Side-chain substitutions in a nanobody against a LysR substrate-binding domain protein

Binding an exposed strand and a neighboring helix posed a mixed chemical problem: backbone groups needed hydrogen-bond partners, nonpolar side chains needed cover, and nearby charges had to be accommodated. Here the site belonged to a LysR substrate-binding domain-containing protein from Thermodesulfobacteriota, and the binder was a 125-residue nanobody. All structures were predicted, and every change in binding was calculated from them rather than measured.

Target sequence: MKQLPDITIWDNDSARIADIDVNLGNAMLRLGLKGLVRIMSEPPLLAREGLLNNVPVLEIQGRYWKIHSNRTITEKECLSLLRIIAG

Starting nanobody sequence: QVQLVESGGGSVQAGGSLRLSCAASGQRFIPLGWGWFRQAPGKEREGVAALNLIEDTTYYADSVKGRFTVSLDNAKNTVYLQMNSLKPEDTALYYCAASLLAIEGLEFVGDDVYWGQGTQVTVSA

Backbone model:
Amino acid sequence: MKQLPDITIWDNDSARIADIDVNLGNAMLRLGLKGLVRIMSEPPLLAREGLLNNVPVLEIQGRYWKIHSNRTITEKECLSLLRIIAG
Amino acid sequence: QVQLVESGGGSVQAGGSLRLSCAASGQRFIPLGWGWFRQAPGKEREGVAALNLIEDTTYYADSVKGRFTVSLDNAKNTVYLQMNSLKPEDTALYYCAASLLAIEGLEFVGDDVYWGQGTQVTVSA
């Protein structure tokens, strides 16, 4: 399986974080990709990154991928993103 | 904040071709929507071509279908507009737009959309 760089979920909504984590994991499995997913949800950390009102965001190798504001990232969207990153 | 720099505008005779480029820089966010818009004197700005990276979809105004092609070089963070079979009606100031959000269609609006300064395209008969 191909190794991805670490992926960070920046978000403050616990239900949405759980949904994105599952969707991202399923997308990785479907594409035969491996990678660690980290969660950064503490308000001071979000504020320091300028993301307190700008979530969810995926961070990969220092770059941010937003996709939507205040909505989950679906498995289909995760597949699309991972194809761009792994491609 | 995304900064956009357009290039490739100029003057060309009808039937000719031009290739516009737009490079994004200076930001951590990766744009997921890219678009080209144009505004002729005395007219409203109109969408010309756009792409959505998440859906892997392109959109074109009817007036340019078959003549214009939008493409992206992700490694260079640069979108292109290949304009073939140019007509005097294509004369306009052409703008690049980038959206942090994935956008369907040619309507780029909101605080997550960033605009270039425009590049002039003039097509003479």

Residues were numbered sequentially along each chain, without an antibody numbering scheme. Initially, the binder's CDR1 loop lay along target R63 to I67, CDR2 reached the helix bearing target E77 and S80, and CDR3 met target K66 to H68. All substitutions were in the binder, and each mutant was compared with the parent, the best design up to that point.

E107V, in CDR3, was predicted to strengthen binding. Neither glutamate nor valine made a lasting contact with the target, although binder R28 gained a hydrogen bond to the backbone of target E49. Any benefit of removing the charge was presumably indirect. This mutant became the parent.

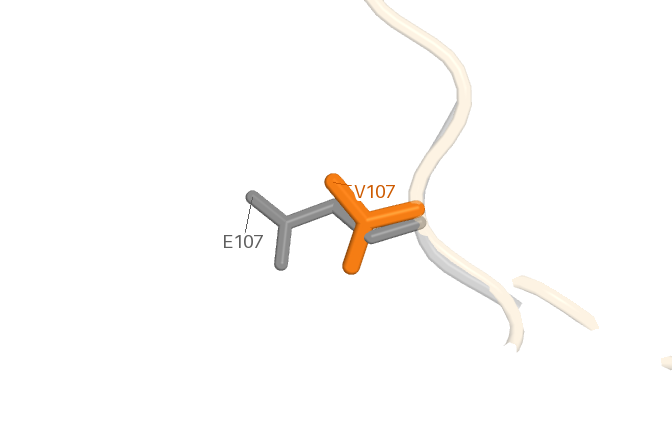
E107V, with no target residue near enough to draw; close-ups show old side chains in gray, new ones in orange and target residues in blue. Here and below, any dashes link polar atoms that lie close in one sampled model; the text counts only contacts that most of the models share.

R28G+L101F scored far below the parent, and no reliable complex was modelled. In CDR1, R28 had formed a salt bridge with target E49 and rested against Y64, while L101 in CDR3 had touched target K66, I67 and H68. Glycine removed the charged side chain and phenylalanine added bulk, so either could have been responsible.

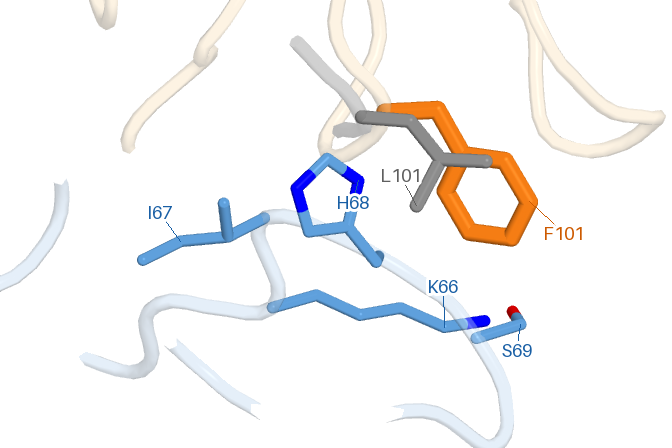
L101F, overlaid on the parent's pose, with target K66, I67, H68 and S69.

Predicted affinity decreased with I30L, in CDR1. Like isoleucine, leucine lay against target R63 and W65 and kept the backbone hydrogen bond with Y64. The contacts therefore did not explain the loss, though isoleucine's branching next to the backbone may have better suited an extended, strand-like conformation.

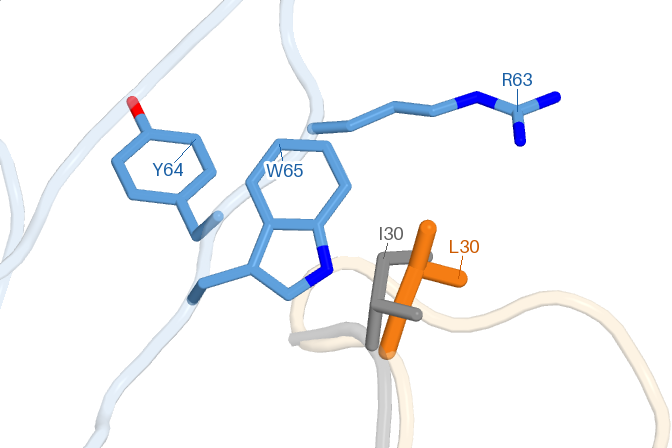
I30L beside target R63, Y64 and W65.

R28Y+A102M was predicted to weaken binding. Tyrosine retained the backbone pairing with target Y64 but lost the packing on that residue and the interactions with E49. In CDR3, methionine kept alanine's backbone bond to target I67 and added packing on I67 and H68, while binder I54 and L101 lost touch with I67. Both the missing charge and crowding by methionine were plausible causes.

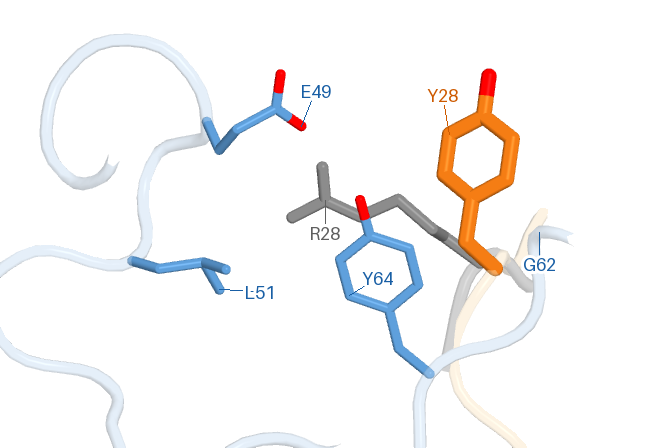
R28Y with target E49, L51, G62 and Y64.

F29L, in CDR1, was predicted to be strongly deleterious. The phenylalanine had nestled among target L51, V57, Y64 and K66, and with leucine the binder found no dependable placement. Since leucine is also hydrophobic, the size or flat shape of the ring seemed to matter.

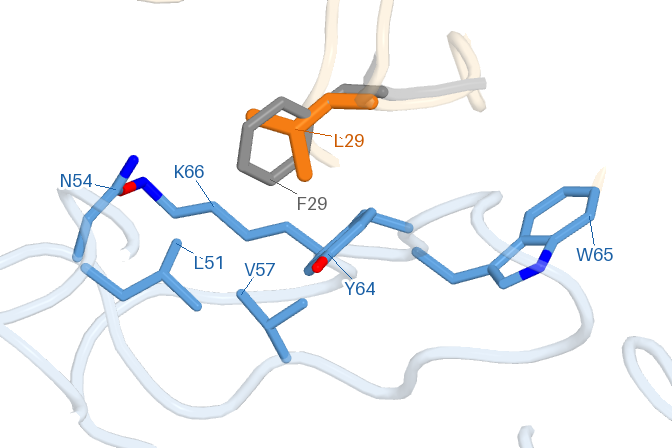
F29L among target L51, N54, V57, Y64, W65 and K66.

L100R, in CDR3, sharply lowered predicted affinity and left the binding mode unresolved. Leucine had only grazed target K66 and I67, so lost contacts offered little explanation. Arginine may have been repelled by that lysine or disturbed the shape of the loop.

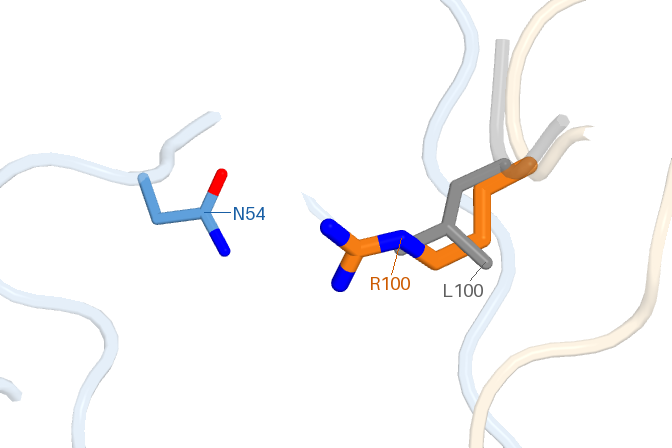
L100R near target N54.

I30Y scored below the parent. Tyrosine preserved the backbone bond with target Y64 and the contact with W65, but no longer touched R63. Together with I30L, this suggested that isoleucine's particular shape suited the position better than either its isomer or a larger ring.

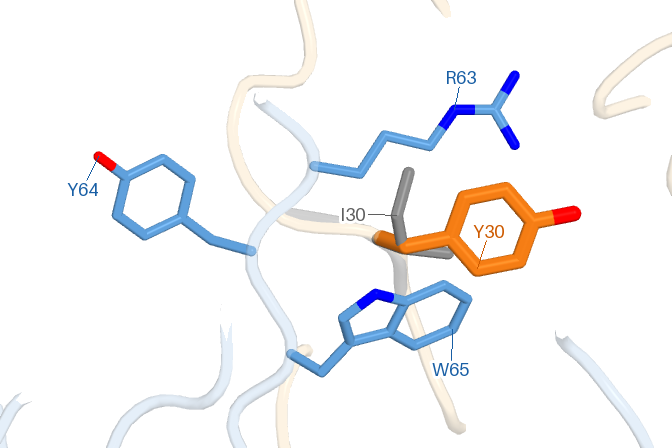
I30Y alongside target R63, Y64 and W65.

With A102S, predicted affinity increased, and the mutant became the parent. Serine made the same backbone hydrogen bond with target I67 as alanine, and its hydroxyl acquired no target partner. Elsewhere, binder R28 gained a salt bridge to target E59 and exchanged its bond to the E49 backbone for one to G62, while binder F29 drew away from target V57. A small shift in the binder's seating may have accounted for the gain.

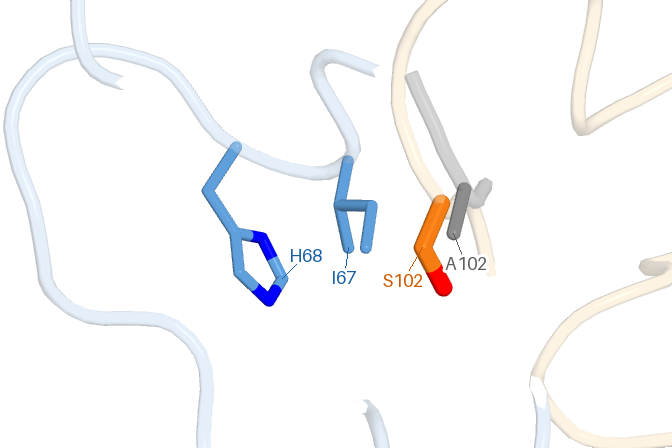
A102S next to target I67 and H68.

L101V was predicted to be essentially neutral. Valine covered target K66, I67 and H68 as leucine had, suggesting that a shorter aliphatic side chain sufficed. Binder I54 lost its contact with target E77, and the parent was retained.

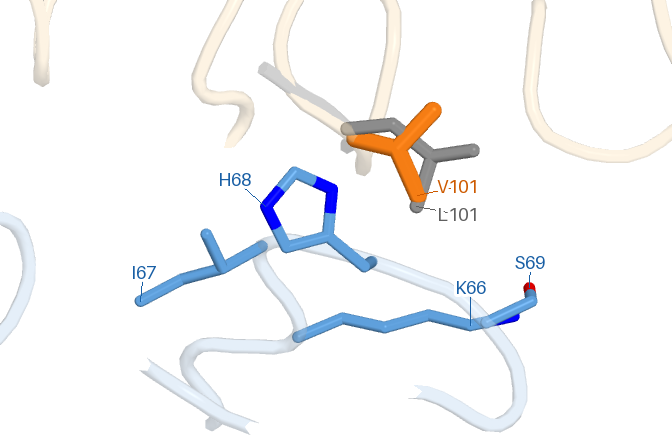
L101V with target K66, I67, H68 and S69.

R28K+F29M was predicted to weaken binding greatly. Lysine kept the positive charge, packing and backbone pairing at target Y64, but lost the salt bridges to E49 and E59 and the side-chain hydrogen bonds to G62 and Y64. Arginine's broad guanidinium group can engage several acceptors in a way that lysine's amine seldom matches. Methionine, meanwhile, touched target Y64 but not K66. A new salt bridge between binder E55 and target K76 evidently did not compensate.

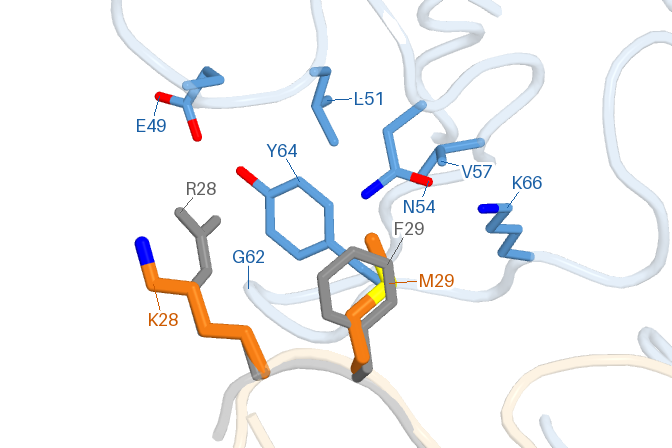
R28K+F29M amid target E49, L51, N54, V57, G62, Y64 and K66.

A large drop in predicted affinity followed F29M+S102M. This time M29 reached both target Y64 and K66, and M102 added packing on I67 while keeping its backbone bond. However, binder R28 lost its links to target E59 and G62. The methionines may have displaced CDR1, but their effects could not be separated.

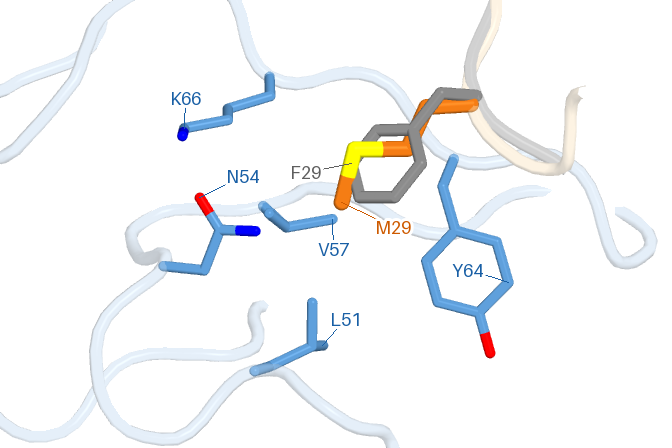
F29M with target L51, N54, V57, Y64 and K66.

R28W+F29L scored far below the parent and gave no credible bound structure. Tryptophan could not reproduce arginine's salt bridges to target E49 and E59, and leucine removed the ring lying against Y64 and K66. F29L alone had been similarly damaging in an earlier parent, so the cost of tryptophan remained unknown.

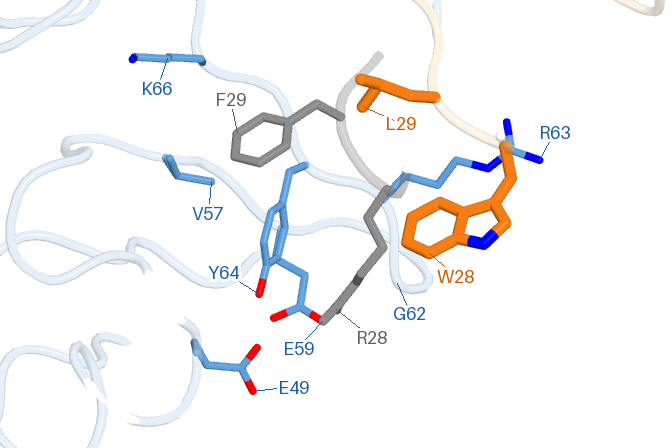
R28W+F29L, superimposed on the parent's pose, with target E49, V57, E59, G62, R63, Y64 and K66.

G33E+L101V was predicted to be beneficial, and both substitutions were carried forward. Position 33, in CDR1, had no persistent target contact before or after, and V101 again matched leucine's contacts with target K66, I67 and H68. Binder E55 gained a salt bridge to target K76. Because L101V alone had been neutral in the same parent, the gain pointed to G33E or to the combination, perhaps acting through loop conformation.

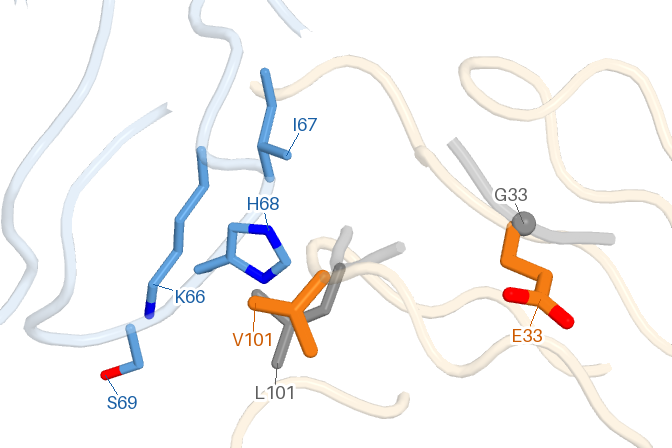
G33E+L101V with target K66, I67, H68 and S69.

Predicted affinity fell steeply with Q27Y+F29N. Neither glutamine nor tyrosine at CDR1 position 27 engaged the target consistently. Asparagine at 29 touched target Y64 but lost K66, and binder L100 lost a backbone hydrogen bond that it made with target I67 in the parent. Replacing the ring with a small polar amide was the likelier cause, although Q27Y was not tested alone.

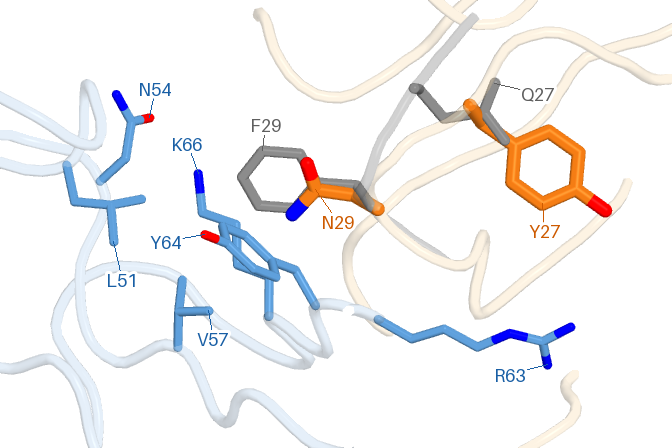
Q27Y+F29N with target L51, N54, V57, R63, Y64 and K66.

L32E, in CDR1, was predicted to be severely deleterious, with no trustworthy placement on the target. Leucine had covered target W65 and I67. Pressing a carboxylate against these nonpolar side chains would probably have stripped it of water without supplying a counter-charge.

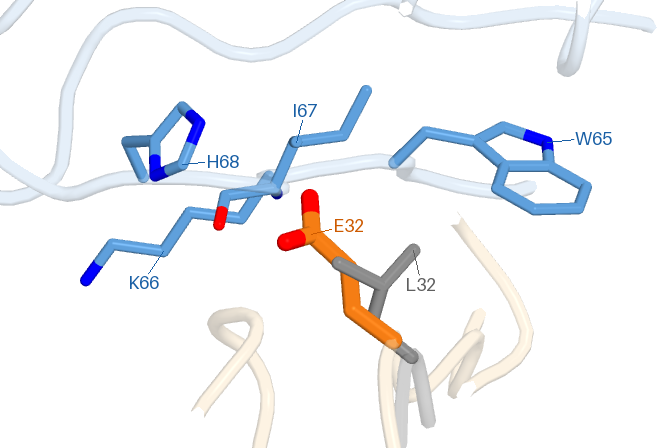
L32E, placed on the parent's pose, with target W65, K66, I67 and H68.

L53F+I54L, in CDR2, scored above the parent and replaced it. Phenylalanine contacted target W65 and I84, as leucine had in the parent, but offered a broader surface. L54 kept isoleucine's packing on target E77, S80 and L81 and added I67, while losing the backbone hydrogen bond to S80. Binder E55 now bonded to target S80 and no longer sat close to the like charge of E77. Fuller packing between strand and helix and reduced repulsion may both have helped, and neither substitution could be credited alone.

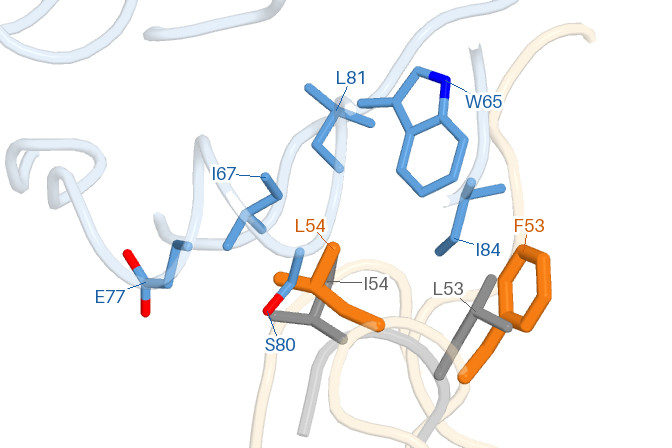
L53F+I54L against target W65, I67, E77, S80, L81 and I84.

F53I+L54R was predicted to weaken binding drastically, and the complex could not be modelled with confidence. Isoleucine removed the ring from target W65 and I84, while arginine brought a charge to a position that had touched target I67 and L81. Target E77 was a potential partner for that charge, but the result suggested that this patch favored nonpolar packing.

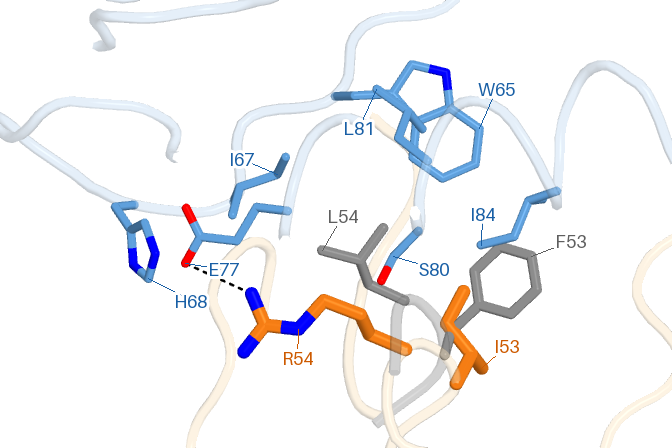
F53I+L54R with target W65, I67, H68, E77, S80, L81 and I84.

R28K+L100Y scored well below the parent, by a large margin. Lysine retained the salt bridge to target E49 and the backbone pairing with Y64, and made contacts with G62 and R63, but lost E59 and the side-chain hydrogen bonds to G62 and Y64. Tyrosine kept leucine's backbone bond to target I67 but no longer lay against K66. Either loss could have contributed.

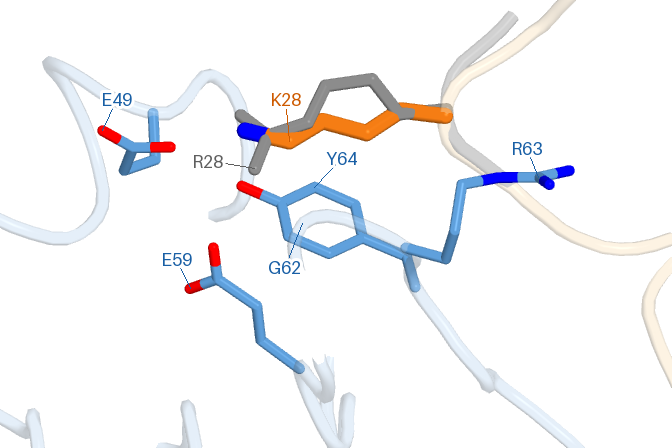
R28K with target E49, E59, G62, R63 and Y64.

The best design was thus the L53F+I54L mutant, which differed from the start by G33E+L53F+I54L+L101V+A102S+E107V. It was predicted to bind far more strongly than the starting nanobody, through a confidently modelled interface.

Final sequence: QVQLVESGGGSVQAGGSLRLSCAASGQRFIPLEWGWFRQAPGKEREGVAALNFLEDTTYYADSVKGRFTVSLDNAKNTVYLQMNSLKPEDTALYYCAASLVSIEGLVFVGDDVYWGQGTQVTVSA

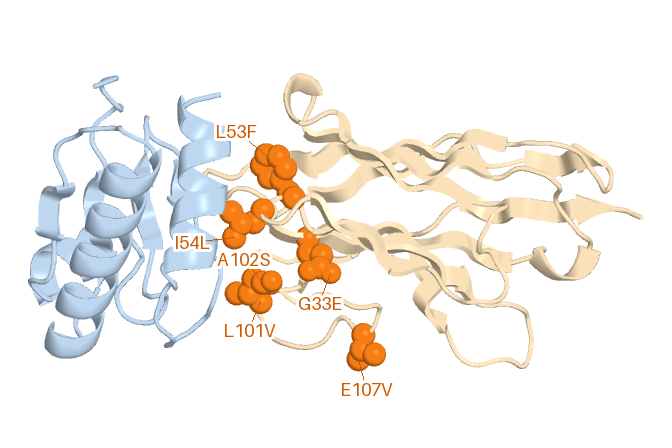
The final complex, with the target in pale blue, the binder in pale orange and side chains that differ from the start as orange spheres.

Overall, the predictions favored a binder that paired its backbone with target Y64 through positions 28 and 30, and with target I67 through positions 100 and 102. In CDR1 they favored phenylalanine at 29 against target Y64 and K66, isoleucine at 30 against R63 and W65, and leucine at 32 over W65 and I67. Arginine at 28 appeared best suited to target E49 and E59, although it was only ever replaced alongside another substitution. In CDR2, the preferred pair was the nonpolar F53 and L54, spanning target W65, I67, L81 and I84, with binder E55 bonded to target S80. In CDR3, the predictions favored leucine at 100, leucine or valine at 101 and a small serine at 102, with binder D112 opposite the charge of target K66. They argued against losing the ring at 29, reshaping the side chain at 30, or introducing glutamate at 32 or arginine at 100, and, less directly, against arginine at 54 or methionine at 102.